Scientist: The target is an ASCH domain-containing protein: MILFKPHHVDMIKAGAKTQTRRVWKRPRAKIGSVHKVKTELLSPNYHCLIRIVDVHQERLGDISVADVWAEGYQTLDEYAEVWASINGVWDPDQLVYVVSFEVVR

The starting nanobody, numbered sequentially rather than by an antibody scheme, is: QVQLQESGGGLVQPGGSLRLSCAASGDISRFYFLGWYRQSPGKQRELVATIIGRGRAVHVYSVKGRFTISRENAKNAWYLQMNSLKPEDTGVYYCHAVSFKEPDSWGQGTQVTVSS

Co-folded model of the target and the binder:
Amino acid sequence: MILFKPHHVDMIKAGAKTQTRRVWKRPRAKIGSVHKVKTELLSPNYHCLIRIVDVHQERLGDISVADVWAEGYQTLDEYAEVWASINGVWDPDQLVYVVSFEVVR
Amino acid sequence: QVQLQESGGGLVQPGGSLRLSCAASGDISRFYFLGWYRQSPGKQRELVATIIGRGRAVHVYSVKGRFTISRENAKNAWYLQMNSLKPEDTGVYYCHAVSFKEPDSWGQGTQVTVSS
């Protein structure tokens, strides 16, 4: 399973969010795997299923305009502000796993 | 905390139209998400449409092509134009705003009933 903020779950279900960036020590998702989307770790319920279609690493600051849209945002400044509110600080040199996915119907 | 008030709900026949308005008590430019949710009888509140940032509109599949979300910063308001209404669209509609720096703002809801 993968945890998301409630509004990010709504964006995933609406098709507006197809990518997430995670700070992991090692890959925790592999291409083709299916994951439960949850907002709370201990909840027995999940909101939808996603299939992983790509996983790679990049620097946080290397996010492209297309990837900002795939994250469910409009501009880099908006994404960076939300990232900092969730993760504490926007460090463009931070290595992240870029996880691309599609909703399983 | 900004106060939100919906208006424009009512009773309408299938195929009809309604325009919902959300009036905010303050400047809406600080909100990252401006949205409309609905709650049908016996169901959980669900997203209908949202504006991301300055103007990226997202509509859920069931309302695409029939509903249009829009905003008017000068009036501190956003709207949901609902066309080709169906009985399945019946429910209480809530406006919603998110800044991530304070608790989410919700309206009190306006009833939309689509029935012959």
């Amino acid at each position: 399973m993968i945890l998301f903020k409630p509004h990010h779950v709504d964006m995933i279900k609406a098709g507006a969010k197809t990518q997430t960036r995670r700070v992991w020590k090692r890959p925790r998702a592999k291409i083709g795997s299916v994951h439960k989307v949850k907002t709370e770790l201990l909840s027995p319920n999940y909101h939808c299923l996603i299939r992983i279609v790509d996983v790679h690493q990049e620097r946080l600051g290397d996010i492209s305009v297309a990837d900002v849209w795939a994250e469910g945002y409009q501009t880099l400044d908006e994404y960076a502000e939300v990232w900092a509110s969730i993760n504490g600080v926007w460090d463009p040199d931070q290595l992240v796993y870029v996880v691309s996915f599609e909703v399983v119907r | 905390q900004v106060q939100l008030q919906e208006s424009g709900g009512g009773l309408v026949q299938p195929g009809g139209s309604l325009r919902l308005s959300c009036a905010a008590s303050g400047d809406i430019s600080r909100f990252y998400f401006l949205g409309w949710y609905r709650q049908s009888p016996g169901k959980q509140r669900e997203l209908v449409a949202t504006i991301i940032g300055r103007g990226r509109a997202v509509h859920v599949y069931s309302v695409k092509g029939r509903f249009t979300i829009s905003r008017e910063n000068a009036k501190n308001a956003w709207y949901l134009q609902m066309n080709s209404l169906k009985p399945e669209d019946t429910g209480v509609y809530y406006c919603h705003a998110v800044s991530f720096k304070e608790p989410d703002s919700w309206g009190q809801g306006t009833q939309v009933t689509v029935s012959s």

Colleague: All structures and binding effects here are computed predictions, not measurements.

Scientist: Does binding rise after the binder substitutions p.Tyr32Met and p.Arg56Tyr?

Colleague: No, predicted binding falls sharply. The binder's Tyr32, in CDR1, rests against target Glu78 and Val82. Its Arg56, in CDR2, hydrogen-bonds to the target backbone at Ala16, Trp69 and Tyr73, a network tyrosine probably cannot reproduce. The variant has no reliable pose, though, and neither substitution can be blamed alone.

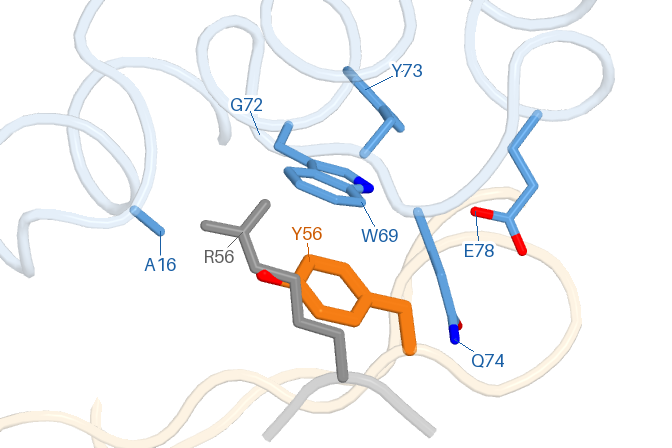
The p.Arg56Tyr site, with the old side chain gray, the new one orange, and target residues including Ala16, Trp69 and Tyr73 blue. Throughout, dashed lines are the polar contacts of just the one model drawn; the text follows the consensus of the predictions, so the two can differ.

Scientist: Frankly, is p.Phe100Trp bad news for binding?

Colleague: Yes, modelled binding suffers badly. The binder's Phe100, in CDR3, sits against Val82 on a target helix. With tryptophan, no dependable complex emerges, perhaps because the larger ring fits poorly there.

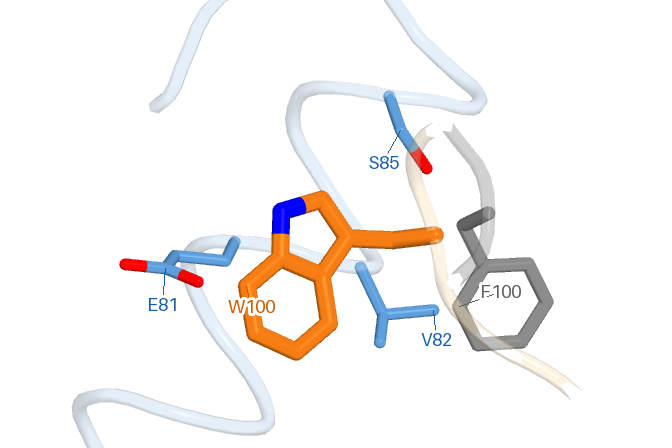
The p.Phe100Trp site beside target Glu81, Val82 and Ser85.

Scientist: Would the p.Arg56Gly variant bind better or worse than the running best?

Colleague: Far worse, by prediction, and its placement is uncertain. Glycine removes both the guanidinium group, a good donor to backbone carbonyls, and the packing against target Trp69. This substitution comes alone, so it suggests the arginine itself matters.

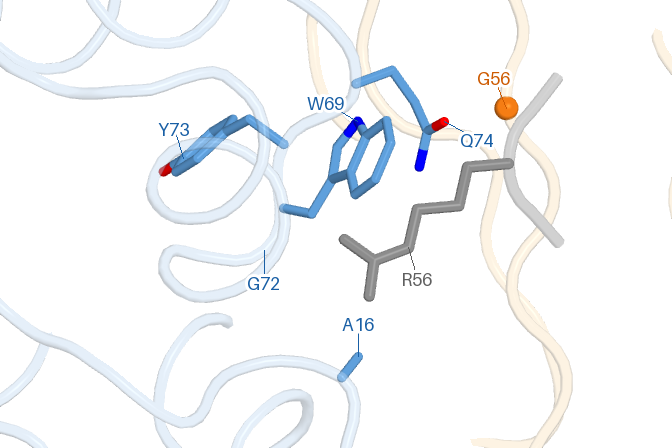
The p.Arg56Gly site with target Ala16, Trp69 and Tyr73.

Scientist: Do p.Tyr32Gln and p.Gly53Ala together reduce binding?

Colleague: Yes, they reduce predicted binding. The binder's Gln32 only grazes target Glu81 and Val82, giving up the ring's packing. Ala53 settles against target Glu78, which glycine hardly reaches, but binder Arg54 and Gly55 lose their backbone hydrogen bonds to target Gln74. Those losses seem to outweigh the gain.

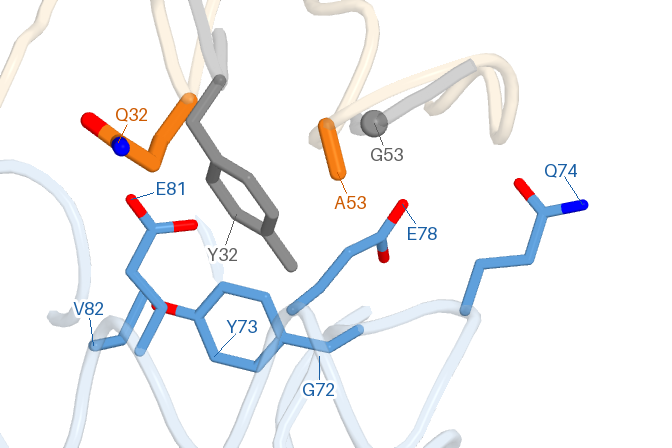
The p.Tyr32Gln and p.Gly53Ala sites with target Gln74, Glu78, Glu81 and Val82.

Scientist: Tell me whether binding rises after p.Tyr32Leu with p.Phe33Thr.

Colleague: No, it is predicted to fall steeply, with no trustworthy pose. The binder's Phe33 lies against target His7, Met11 and Tyr73, a patch threonine is probably too short to cover. Both aromatic rings go at once, so their contributions cannot be separated.

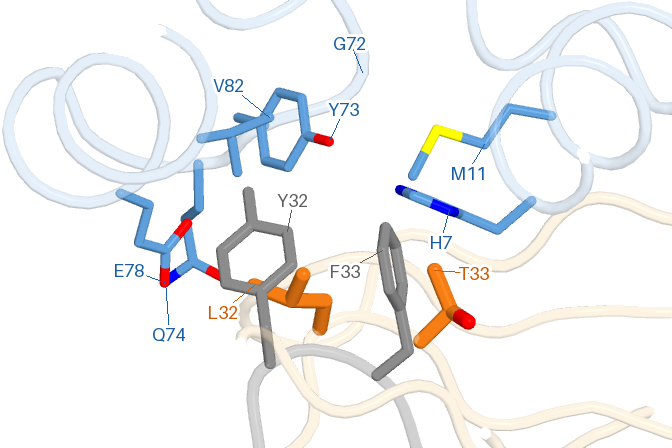
The p.Tyr32Leu and p.Phe33Thr sites with target His7, Met11, Tyr73 and Val82.

Scientist: Is p.Arg56Thr bad news?

Colleague: Yes, computed binding suffers greatly, and the binder's position is unresolved. Threonine can hydrogen-bond, but presumably cannot reach the target backbone as arginine does. The starting design remains the running best.

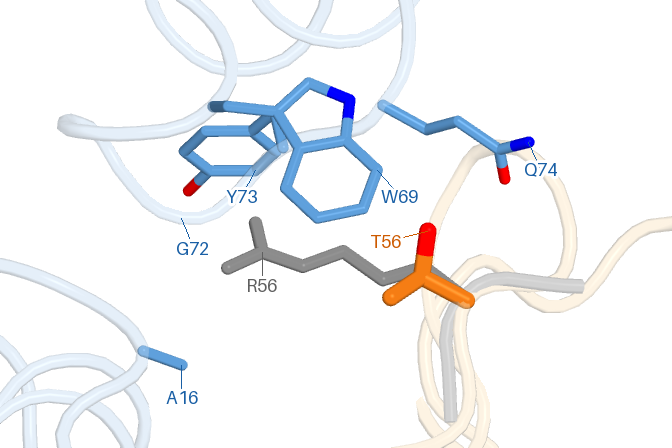
The p.Arg56Thr variant laid onto the earlier pose, near target Ala16, Trp69 and Tyr73.

Scientist: Would p.Tyr32Phe with p.Phe100Leu bind better or worse than the running best?

Colleague: Better, in the prediction, so both carry forward. The binder's Phe32 keeps the packing against target Glu78 and Val82 and adds Tyr73, while Leu100 touches target Glu81 as well as Val82. Binder Ile52 gains target Met11, and Arg56 packs against target Gly72 and bonds to its backbone. In exchange, binder Phe33 loses Met11, and Arg54 and Gly55 lose their backbone bonds to target Gln74. Slightly smaller hydrophobic groups may seat better on this helix, but the credit belongs to the pair.

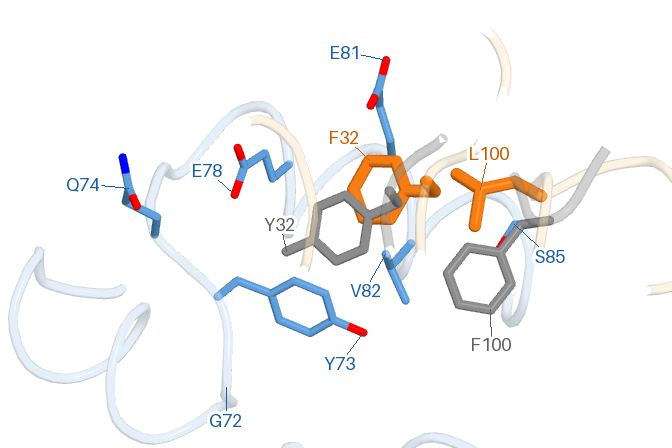
The p.Tyr32Phe and p.Phe100Leu sites with target Tyr73, Glu78, Glu81 and Val82.

Scientist: Does adding p.Ile52Leu and p.Leu100Gln reduce binding?

Colleague: Yes, a large drop is predicted, without a credible pose. Leucine branches differently from the binder's Ile52, which may spoil the fit against target Met11 and Tyr73. Glutamine puts a polar amide beside the target's hydrophobic Val82. Either or both could be responsible.

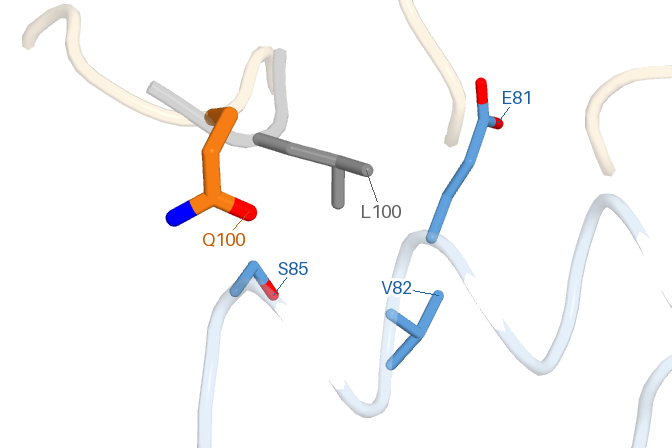
The p.Leu100Gln site, laid onto the earlier pose, beside target Glu81, Val82 and Ser85.

Scientist: Does binding rise in the round with p.Phe32Arg and p.Gly53Trp?

Colleague: No, expected binding falls heavily, and no convincing complex forms. Arginine might seem suited to target Glu78, but it sacrifices the ring lying against Tyr73 and Val82. Tryptophan may also crowd the spot where binder Gly53 just brushes Glu78.

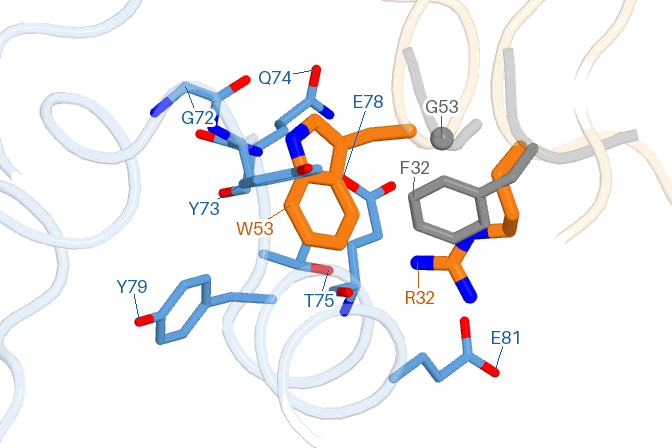
The p.Phe32Arg and p.Gly53Trp variant laid onto the earlier pose, near target Tyr73, Gln74 and Glu78.

Scientist: Honestly, is p.Leu100Trp bad news?

Colleague: Yes, predicted binding suffers severely. The binder's Trp100 keeps target Val82, loses Glu81 and reaches Lys5 and His8. Binder Phe33 and Val98 also regain target Met11 and His7, respectively. These contacts don't explain the drop, but tryptophan fares badly here in two backgrounds.

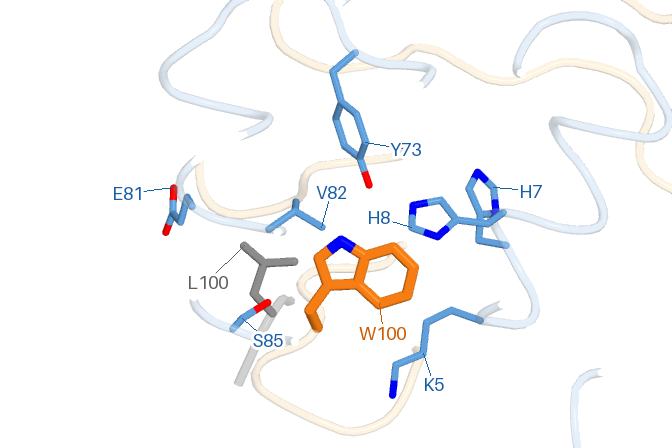
The p.Leu100Trp site with target Lys5, His8, Glu81 and Val82.

Scientist: Would the p.Phe32Glu variant bind better or worse than the running best?

Colleague: Far worse, by prediction, leaving no reliable pose. A carboxylate would lose the aromatic packing and bring negative charge near target Glu78 and Glu81, which probably repel it. The running best keeps Phe32 and Leu100.

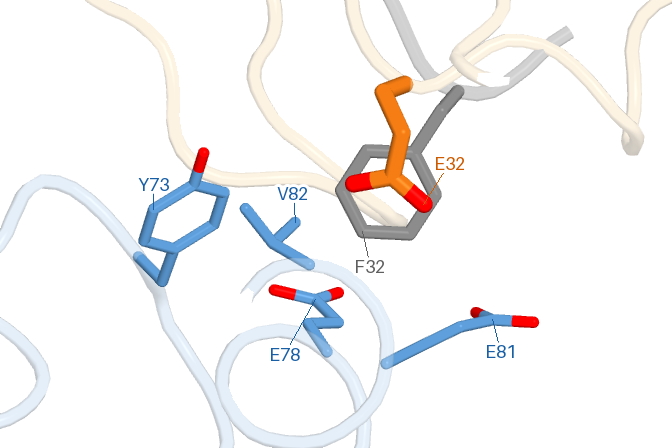
The p.Phe32Glu site with target Tyr73, Glu78, Glu81 and Val82.

Scientist: Does p.Arg56Leu reduce binding?

Colleague: Yes, modelled binding drops greatly, and the binder finds no settled position. Leucine offers hydrophobic surface for target Trp69, but its side chain cannot hydrogen-bond to the target backbone. Arginine's combination of reach and donors appears to be what counts.

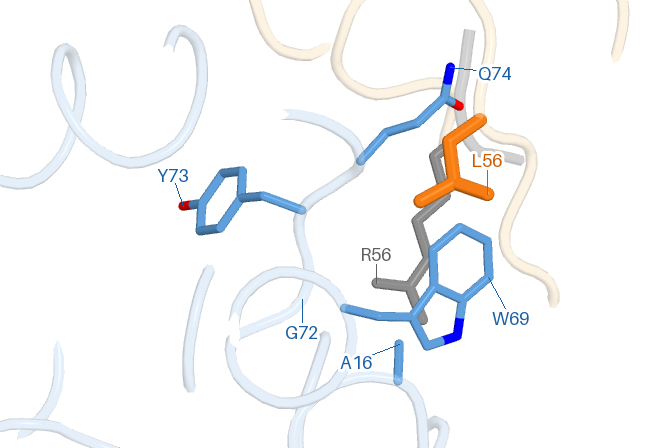
The p.Arg56Leu variant laid onto the earlier pose, near target Ala16, Trp69 and Gly72.

Scientist: Does binding rise after p.Phe33Tyr?

Colleague: Yes, predicted binding rises, making this the running best. The binder's Tyr33 keeps target His7, trades Tyr73 packing for Met11, and hydrogen-bonds to the Gly72 backbone, while binder Arg56 lets go of Gly72. Binder Thr50 and Ile52 gain target Met11 and Gly72, respectively, and Arg54's backbone bond moves from target Glu78 to Gln74. The hydroxyl plausibly adds a polar anchor without sacrificing the ring.

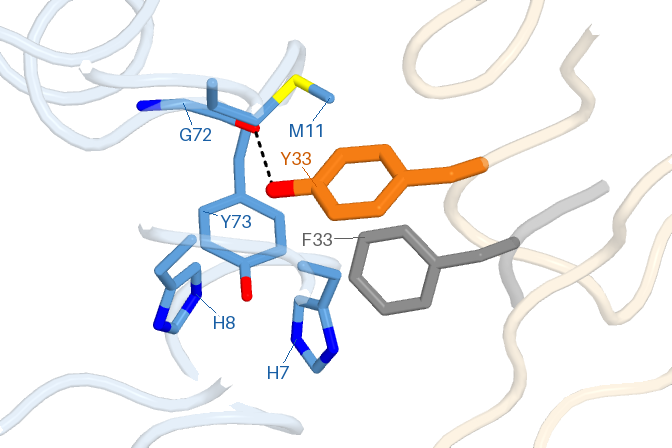
The p.Phe33Tyr site with target His7, Met11, Gly72 and Tyr73.

Scientist: Is p.Gly53Lys bad news for binding?

Colleague: Yes, computed binding suffers badly, with no dependable pose. The binder's Gly53 only skims target Gln74 and Glu78. Lysine could complement that glutamate's charge, but the loop may need glycine's small size or backbone freedom.

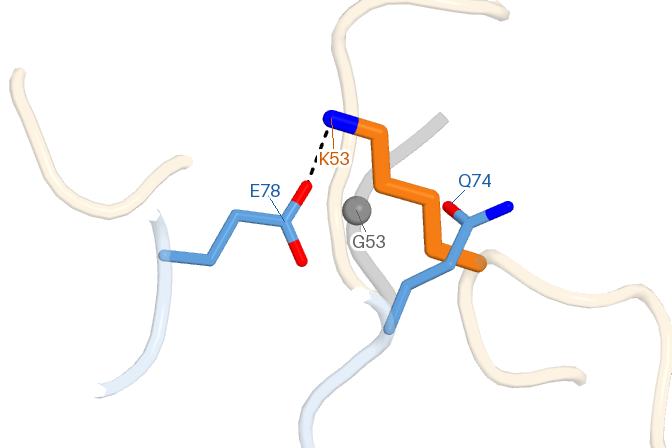
The p.Gly53Lys site beside target Gln74 and Glu78.

Scientist: Would p.Lys101Arg bind better or worse than the running best?

Colleague: Neither; the prediction is about the same, so lysine stays. Binder Lys101 forms a salt bridge with target Glu81 in the starting design, but by this round neither it nor arginine holds a lasting contact, which may explain the indifference.

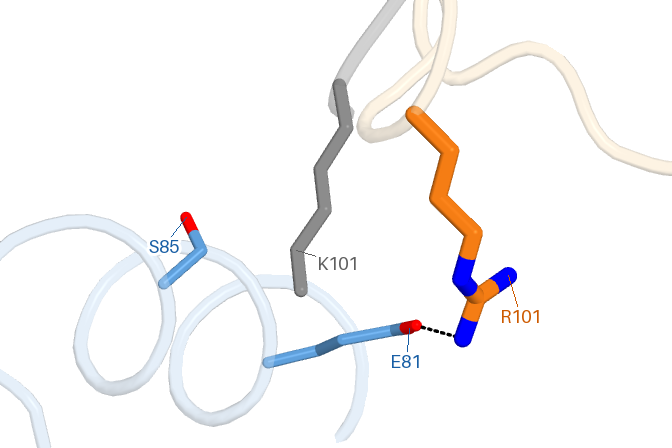
The p.Lys101Arg site with target Glu81 and Ser85.

Scientist: Does p.Gly55Asp reduce binding?

Colleague: No, it increases predicted binding and is kept. The binder's Gly55 bonds to target Gln74 through its backbone, whereas Asp55 uses its side chain. A carboxylate is a good acceptor for glutamine's amide, and may secure this loop better.

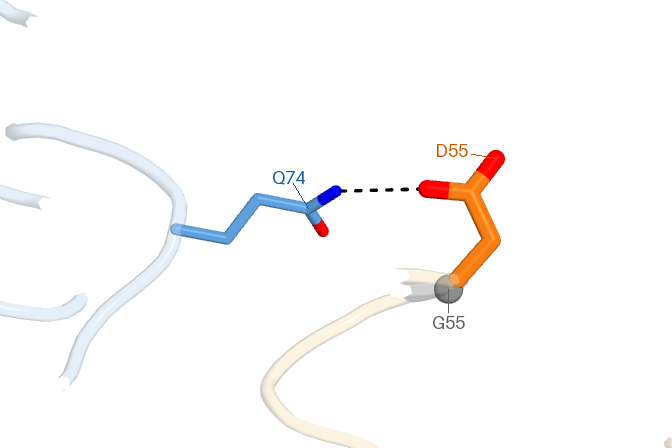
The p.Gly55Asp site beside target Gln74.

Scientist: Which design is best overall?

Colleague: The one carrying p.Tyr32Phe, p.Phe33Tyr, p.Gly55Asp and p.Phe100Leu. It is predicted to bind far better than the start, with a confidently modelled interface: QVQLQESGGGLVQPGGSLRLSCAASGDISRFFYLGWYRQSPGKQRELVATIIGRDRAVHVYSVKGRFTISRENAKNAWYLQMNSLKPEDTGVYYCHAVSLKEPDSWGQGTQVTVSS

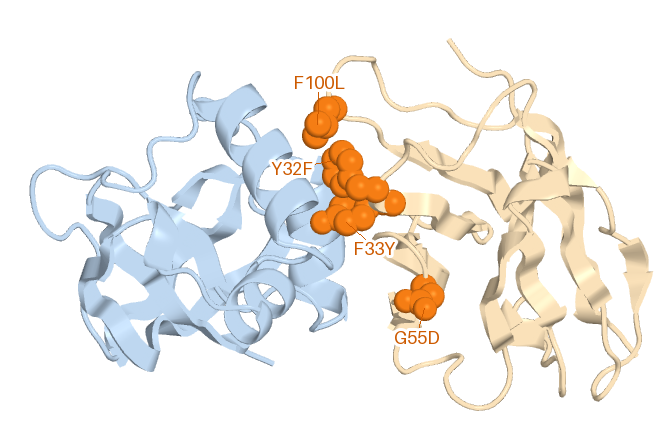
The final complex, with the target pale blue, the binder pale orange, and side chains that differ from the start as orange spheres.

Scientist: What does this target want from a binder?

Colleague: The predictions favor arginine at binder position 56, bonding to the target backbone at Ala16, Trp69 and Tyr73, with Asp55 alongside engaging target Gln74. In CDR1 they favor aromatic rings: Phe32 against target Tyr73 and Val82, and Tyr33 over His7, Met11 and Tyr73, bonded to the Gly72 backbone. Position 100 suits a medium hydrophobic side chain against target Glu81 and Val82, though leucine appears there only together with Phe32.

Supporting contacts come from binder Tyr37 and Leu47 on target Asp10, Thr50 and Ile52 on Met11, Val58 on Ala16, and Val98 on His7.

The predictions argue against replacing binder Arg56, or using tryptophan at 100, glutamate at 32 or lysine at 53. Every other variant that loses the ring at 32 or enlarges Gly53 also fares worse, although those substitutions come in pairs. Positive charge near the target's glutamates brings no predicted gain in these rounds.